The starting design is a 63-residue minibinder that lays two helices and their connecting loop against a pyridoxamine 5'-phosphate oxidase family protein from Aquimarina. Every structure and binding effect described here is computed, not measured.

Target sequence: MPKKLLVKLFNELNTGIKTPKHPYRYACLASVSEQIPIQRMVVVRNINDNSITIYTDSRTKKVTDFIKNTNASLLFYNYEQMKQIQLKGSISVETNVNSELWDTISEKAQRDYTTNLAPGTEINHPKDVAYQKEYIHFCKLTFTFSKIDYLEIKRPNHIRASFRLENNVWDGNFIVP

Starting binder: MRREFDIDDPEDRRRYRAYARAFLLRFFGSPDIEGFTDEELRAAGQLTRDYAEEHGLLDELER

Predicted starting complex, target first:
Amino acid sequence: MPKKLLVKLFNELNTGIKTPKHPYRYACLASVSEQIPIQRMVVVRNINDNSITIYTDSRTKKVTDFIKNTNASLLFYNYEQMKQIQLKGSISVETNVNSELWDTISEKAQRDYTTNLAPGTEINHPKDVAYQKEYIHFCKLTFTFSKIDYLEIKRPNHIRASFRLENNVWDGNFIVP
Amino acid sequence: MRREFDIDDPEDRRRYRAYARAFLLRFFGSPDIEGFTDEELRAAGQLTRDYAEEHGLLDELER
């Protein structure tokens, strides 16, 4: 069981997610809509053990889709280190977020959750977007993962491993790249 | 902001090794640190400290 690799992986995720401009601040979030895979880039806000926090607009299709099917995966890539980390698990949706969390969001970012029309609505020009401060659509997604696929491309030997959380402990194996 | 462990500080070294055992027990079910380097133990210990800070337990951990 590659314990040292998992310790290193979690340390790198925790550090990178909490470091401005780090490649792990951004990840590809996959969802399922009526058996069709859909994905988009998201900003990763926090990690605590096997839970990751993402903010979004409650009116987006991804929120509707996750309410119907919680299955998700999150893919991280660091091109400088040639590292890929895939996390597999489920999303929980929280639309009634407390004021303490909302107050930590900058006024500039808060504005993004107050548009008068939902994200994805067709408009003629980007400047046509209107903002209504009284109507807040801020939504918190919690991604809880129980499976990890790690790939590091390097010579002479690439490193690939899979990890799974079973009975509240992690186990895993090196696997063929 | 939280301070990283200093591998050259004897008090930090004692703490991160204890915290590393706690992390390994919680994550793997065994506190066995055999074969880990000091740098690897520092990394594991930092994860315990980060967890405690997130959950408001840092004062108890470092008591």
């Amino acid at each position: 069981m590659p314990k040292k690799l998992l310790v290193k992986l979690f340390n790198e995720l925790n550090t990178g997610i909490k470091t401005p401009k780090h490649p792990y601040r951004y990840a590809c979030l996959a969802s399922v809509s009526e058996q069709i895979p859909i994905q988009r880039m998201v900003v990763v806000r926090n990690i605590n053990d096997n839970s990751i926090t993402i903010y979004t607009d409650s009116r987006t299709k991804k929120v509707t889709d996750f309410i119907k099917n919680t299955n998700a995966s999150l893919l991280f890539y660091n091109y400088e280190q040639m590292k890929q980390i895939q996390l597999k698990g489920s999303i929980s949706v929280e639309t009634n977020v407390n004021s303490e969390l909302w107050d930590t969001i900058s006024e500039k970012a808060q504005r993004d959750y107050t548009t008068n029309l939902a994200p994805g609505t067709e408009i003629n020009h980007p400047k046509d977007v209107a903002y209504q401060k009284e109507y807040i659509h801020f939504c918190k997604l919690t991604f809880t993962f129980s499976k990890i696929d790690y790939l590091e491309i390097k010579r002479p030997n690439h490193i690939r491993a899979s990890f799974r959380l079973e009975n509240n402990v992690w186990d895993g194996n090196f696997i063929v790249p | 902001m939280r301070r990283e462990f200093d591998i050259d500080d004897p008090e930090d070294r004692r703490r991160y090794r204890a915290y590393a055992r706690a992390f390994l027990l919680r994550f793997f079910g065994s506190p066995d640190i055999e074969g880990f380097t000091d740098e690897e133990l520092r990394a594991a210990g930092q994860l315990t400290r980060d967890y405690a800070e997130e959950h408001g337990l840092l004062d108890e951990l470092e008591r």

Residues belong to the binder unless marked as the target's. On helix 1, F23, F27 and F28 cover a hydrophobic patch that includes target L6, V7, F10 and W170, while R26 forms a salt bridge with target D49. The loop's F36 and helix 2's E40 meet target K4, and the rest of helix 2 runs past target N11 toward target N48. Each mutant is made from, and compared with, the baseline, meaning the best design so far.

## Mutant 1

Would I regret ordering L24A with F27L?

Prediction: Probably; binding gets far worse, and no reliable pose emerges. F27 lies against target F10 and W170, while L24 only grazes target V7. Shrinking both may leave this patch underfilled.

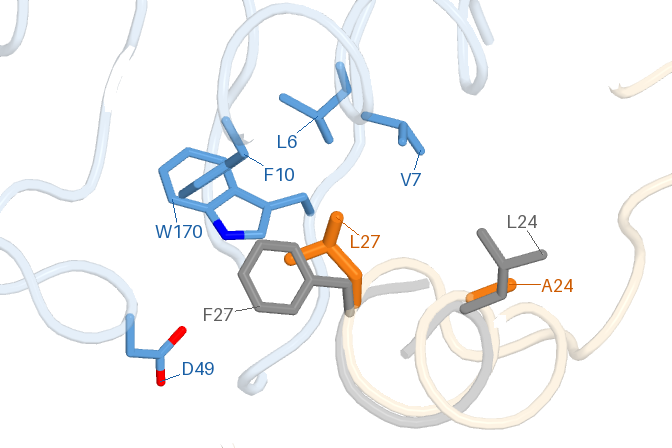
F27L and L24A near target V7, F10 and W170, with old side chains gray, new ones orange and target residues blue. Dashes in these pictures mark polar contacts in a single prediction; the text follows the consensus of the predictions, so the two can differ.

## Mutant 2

How does F36Y with Y51D stack up against the baseline?

Prediction: Behind it on binding. Y36 keeps the loop's contact with target K4. Y51 rests on target D49, whereas D51 merely brushes target N48, so lost packing or repulsion between the aspartates may contribute.

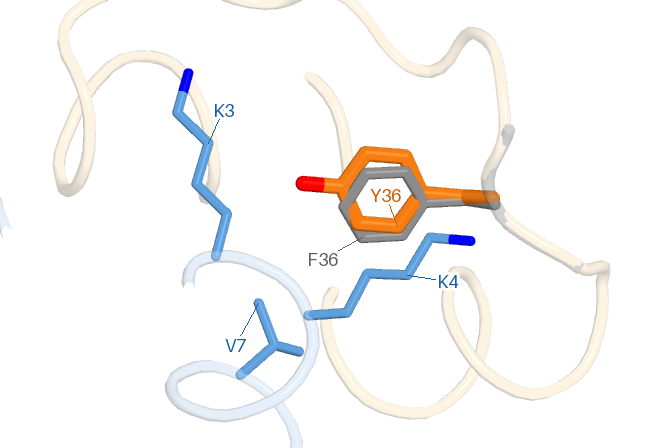
F36Y beside target K3, K4 and V7.

## Mutant 3

Is binding preserved with R26A and F36L?

Prediction: No, it is greatly reduced, and the binder's placement is uncertain. Alanine cannot form the salt bridge to target D49, and leucine offers target K4 no aromatic face. Either loss could matter.

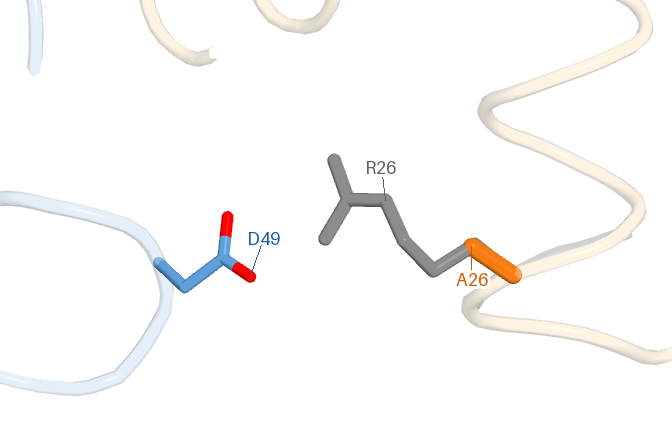
R26A near target D49, overlaid on the baseline pose.

## Mutant 4

Is F27M with A44R an order I'd regret?

Prediction: No, binding improves, and this becomes the baseline. Flexible M27 keeps the contacts with target F10 and W170, including the backbone hydrogen bond to the latter, and trades target D49 for L6. On helix 2, where A44 hardly reaches target V7, R44 packs against it and hydrogen-bonds to target N11.

The pose shifts: the loop gains contacts with target K3, while A43 leaves target N11 and L47 leaves target F10. Neither mutation can be credited alone.

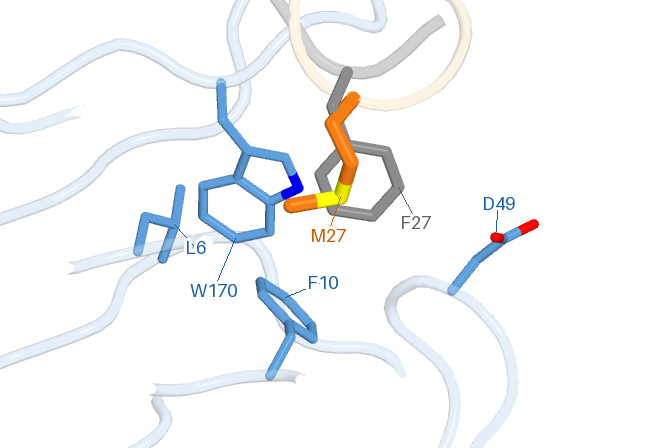
F27M among target L6, F10, D49 and W170.

## Mutant 5

How does the R15I, F23W, Y51H mutant compare with the baseline?

Prediction: Far behind on binding, with no dependable pose. R15 has no lasting target contact. Tryptophan may crowd the spot where F23 meets target V7, and histidine may not reproduce Y51's hydrogen bond to target N48.

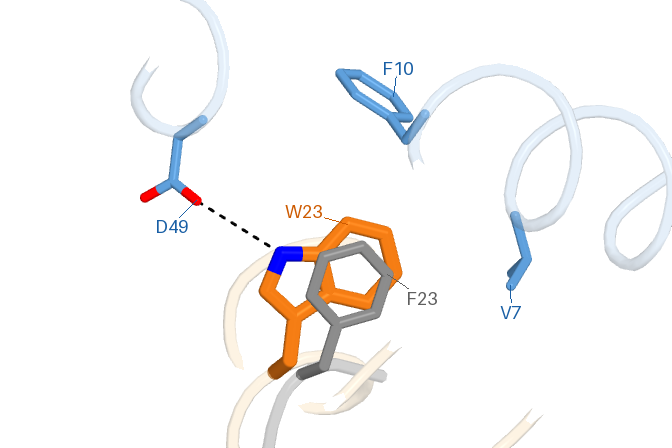
F23W near target V7, F10 and D49.

## Mutant 6

Does binding survive A18R, R42K and R49Y?

Prediction: It survives and improves, so all three join the baseline. None of these helix positions steadily touches the target, before or after. Elsewhere, F23 gains target F10, M27 trades target L6 for D49, and Y51 hydrogen-bonds to target N46. The effect may be indirect; the contacts do not reveal its cause.

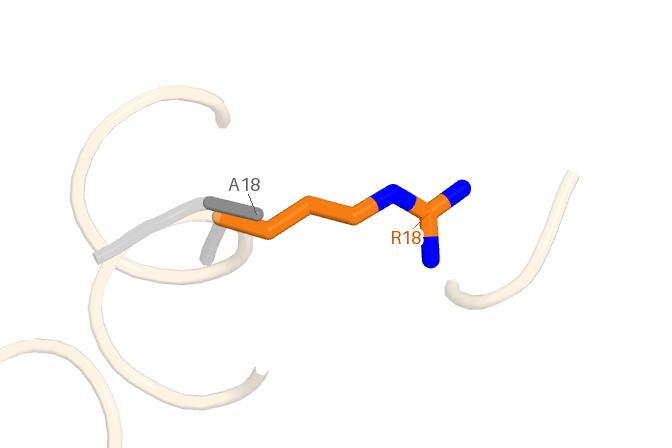
A18R, with no target residue close enough to draw.

## Mutant 7

Would I regret combining L24F, R26K and L47F?

Prediction: Probably; binding falls sharply, leaving the pose unresolved. Lysine keeps the charge but may pair less well than arginine with target D49. The new rings might also crowd target K3 and V7 (position 24) or target N11 (position 47).

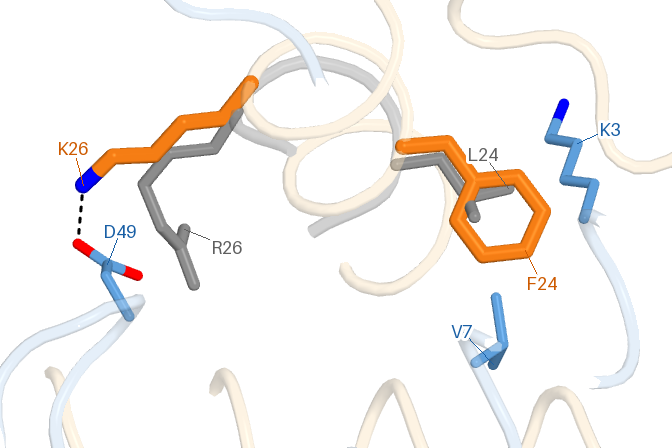
R26K and L24F near target K3, V7 and D49.

## Mutant 8

Where does R26D with L47Y stand against the baseline?

Prediction: Far behind on binding, without a trustworthy pose. R26D replaces the partner of target D49 with a like charge, and tyrosine may be too bulky for L47's place against target N11.

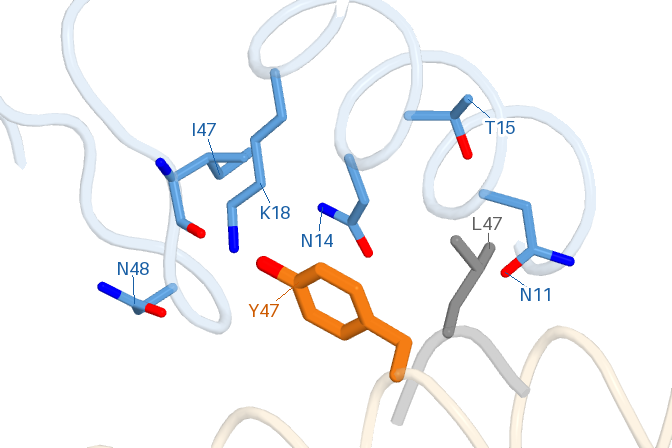
L47Y near target N11, N14, T15 and K18.

## Mutant 9

Is binding retained with F23L, F28D and E40K?

Prediction: No, it drops steeply, and no clear pose remains. F28D puts a charge where a ring covers target L6, V7 and W170. E40K reverses the charge facing target K4, and F23L removes the ring on target V7 and F10. Each is plausibly costly.

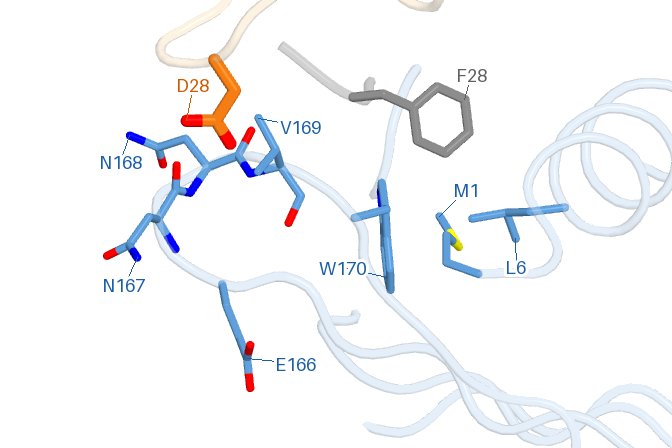
F28D near target M1, L6 and W170, overlaid on the baseline pose.

## Mutant 10

Would ordering F36Y, L47V and E54W together be cause for regret?

Prediction: Probably; binding is much worse and the pose uncertain. Tryptophan cannot keep the baseline's salt bridge from E54 to target K18. Valine shortens the reach toward target N11, and Y36 adds a hydroxyl near target K3, K4 and V7. Their effects cannot be separated.

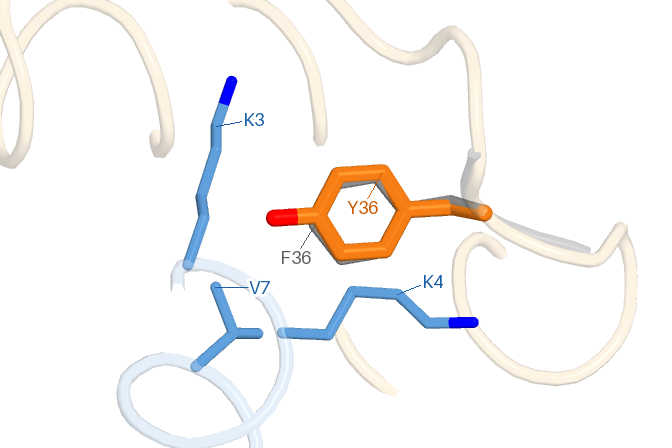
F36Y near target K3, K4 and V7, overlaid on the baseline pose.

## Mutant 11

How does F28V with Y51R measure up to the baseline?

Prediction: Behind it on binding. F28 spans target M1, K3, L6, V7 and W170, but the smaller valine retains only target M1. R51 hydrogen-bonds to target N14 and the backbone of target I47, yet sits near the like-charged target K18, which may offset those bonds.

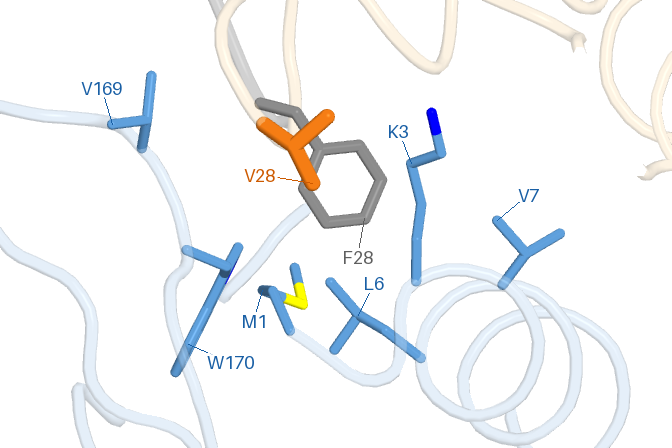
F28V among target M1, L6, V7 and W170.

## Mutant 12

Does binding hold up with L24A and R44N?

Prediction: No, it is greatly reduced, with no convincing pose. Asparagine is probably too short to both cover target V7 and bond to target N11 as R44 does. L24 only skims the target, but might support the binder's own fold.

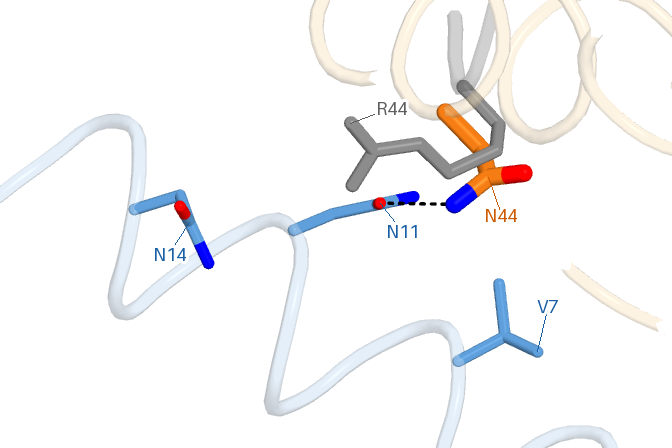
R44N near target V7, N11 and N14.

## Mutant 13

Would I regret ordering M27F with R44A?

Prediction: Probably; binding gets far worse, and the binder cannot be placed reliably. Both positions revert to their starting residues, removing arginine's reach to target V7 and N11 and returning a rigid ring beside target F10 and W170. This supports the value of M27 and R44 as a pair.

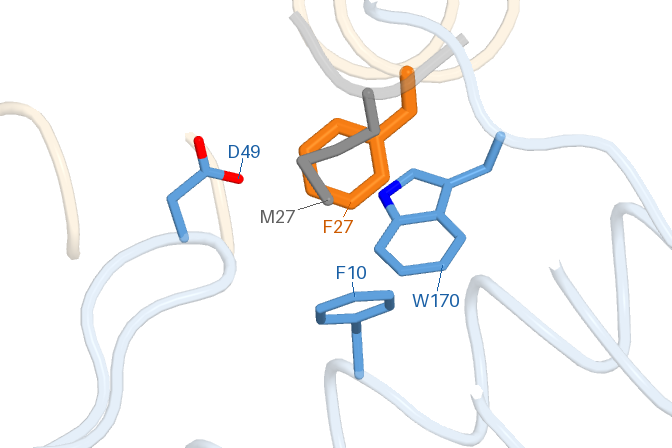
M27F beside target F10, D49 and W170.

## Mutant 14

How does F28V with H55M fare against the baseline?

Prediction: Behind it on binding. V28 again holds only target M1. M55 loses histidine's faint touch on target N46, and Y51's hydrogen bond to that residue also disappears. The repeated setback suggests that position 28 needs a large side chain.

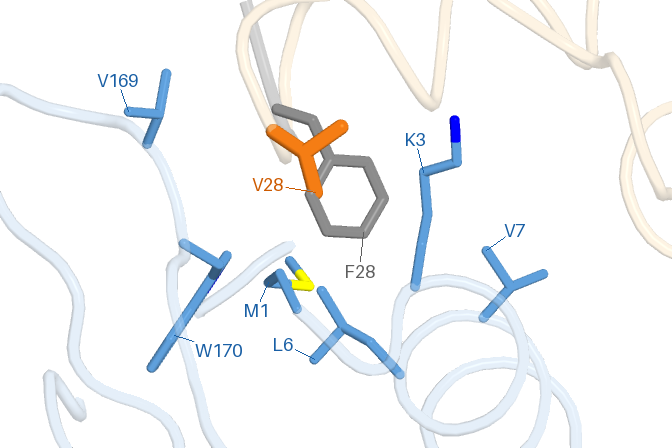
F28V near target M1, K3, V7 and W170.

## Mutant 15

Is binding preserved with F36H and L47F?

Prediction: No, it is much reduced. H36 keeps target K4 and V7 but loses target K3. F47 spreads from target N11 onto N14 and T15, yet R44 loses its contacts and E40 its salt bridge with target K4. Added bulk may dislodge more useful interactions.

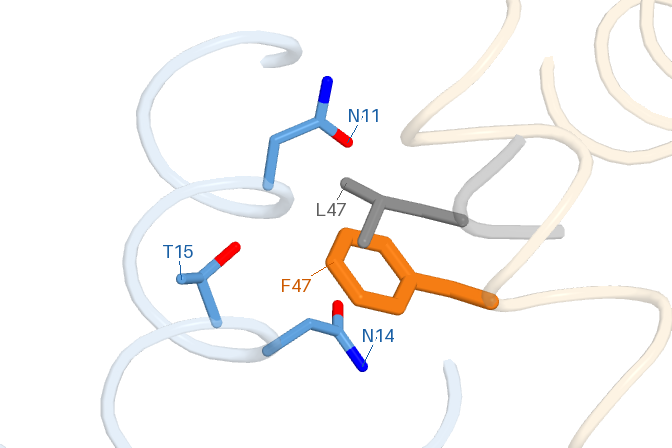
L47F beside target N11, N14 and T15.

## Mutant 16

Is F23L with F36L something I'd regret ordering?

Prediction: Probably; binding is far worse, with no well-defined pose. F23 covers target V7 and F10, and F36 covers target K3, K4 and V7. Leucine is also hydrophobic, so size or ring shape likely matters at one or both positions.

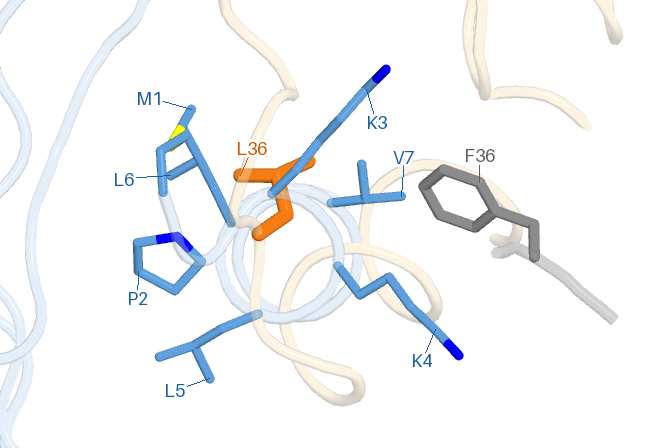
F36L near target K3, K4 and V7, overlaid on the baseline pose.

## Mutant 17

How do A22F, R44A and Y49D together stack up against the baseline?

Prediction: Far behind on binding. Positions 22 and 49 make no steady target contact in either form. A44 just grazes target V7 and loses the hydrogen bond to target N11. Helix 2 regains some starting contacts, while F23 leaves target F10. Losing arginine is a plausible cause, though the other mutations could act indirectly.

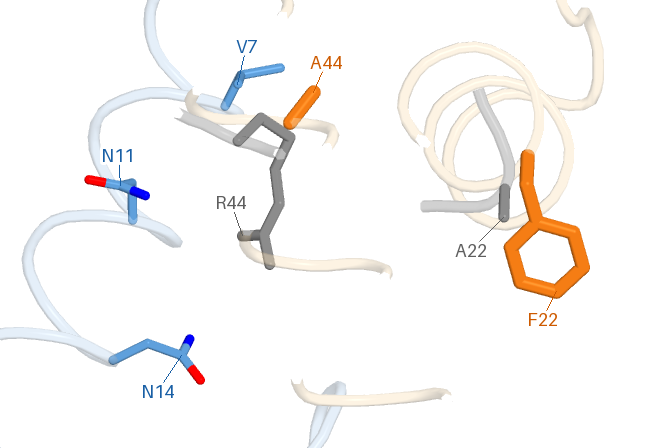
R44A and A22F, with target V7, N11 and N14.

## What this target wants

The best design is mutant 6, carrying A18R, F27M, R42K, A44R and R49Y. Its interface is confidently modelled, and it is predicted to bind far better than the start.

Final binder: MRREFDIDDPEDRRRYRRYARAFLLRMFGSPDIEGFTDEELKARGQLTYDYAEEHGLLDELER

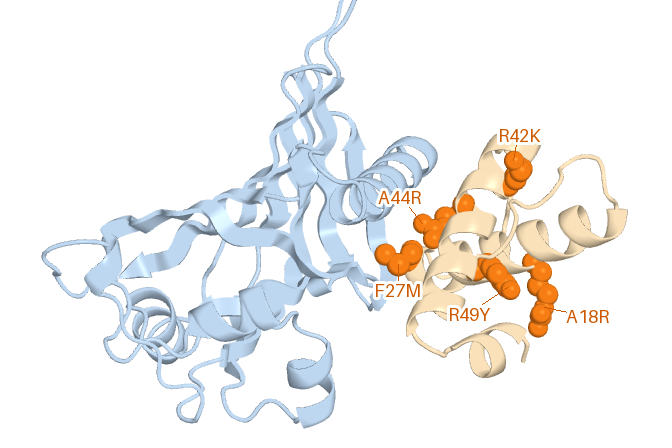
The final complex, with the target pale blue, the binder pale orange and side chains changed from the start as orange spheres.

The predictions favor phenylalanines at binder positions 23, 28 and 36 around target V7, with methionine at 27 against target F10 and W170 and arginine at 44 reaching target N11. Around this core they favor complementary charges: R26 with target D49, E40 with target K4, and E54 with target K18. Leucine suits position 47, and tyrosine at 51 both packs and hydrogen-bonds. R18, K42 and Y49 help as a group, for unclear reasons.

The predictions argue against shrinking the three phenylalanines, putting charge on the hydrophobic patch, breaking the salt bridges, shortening R44 or resizing L47. Because every mutant combines mutations, each single-position preference remains an inference.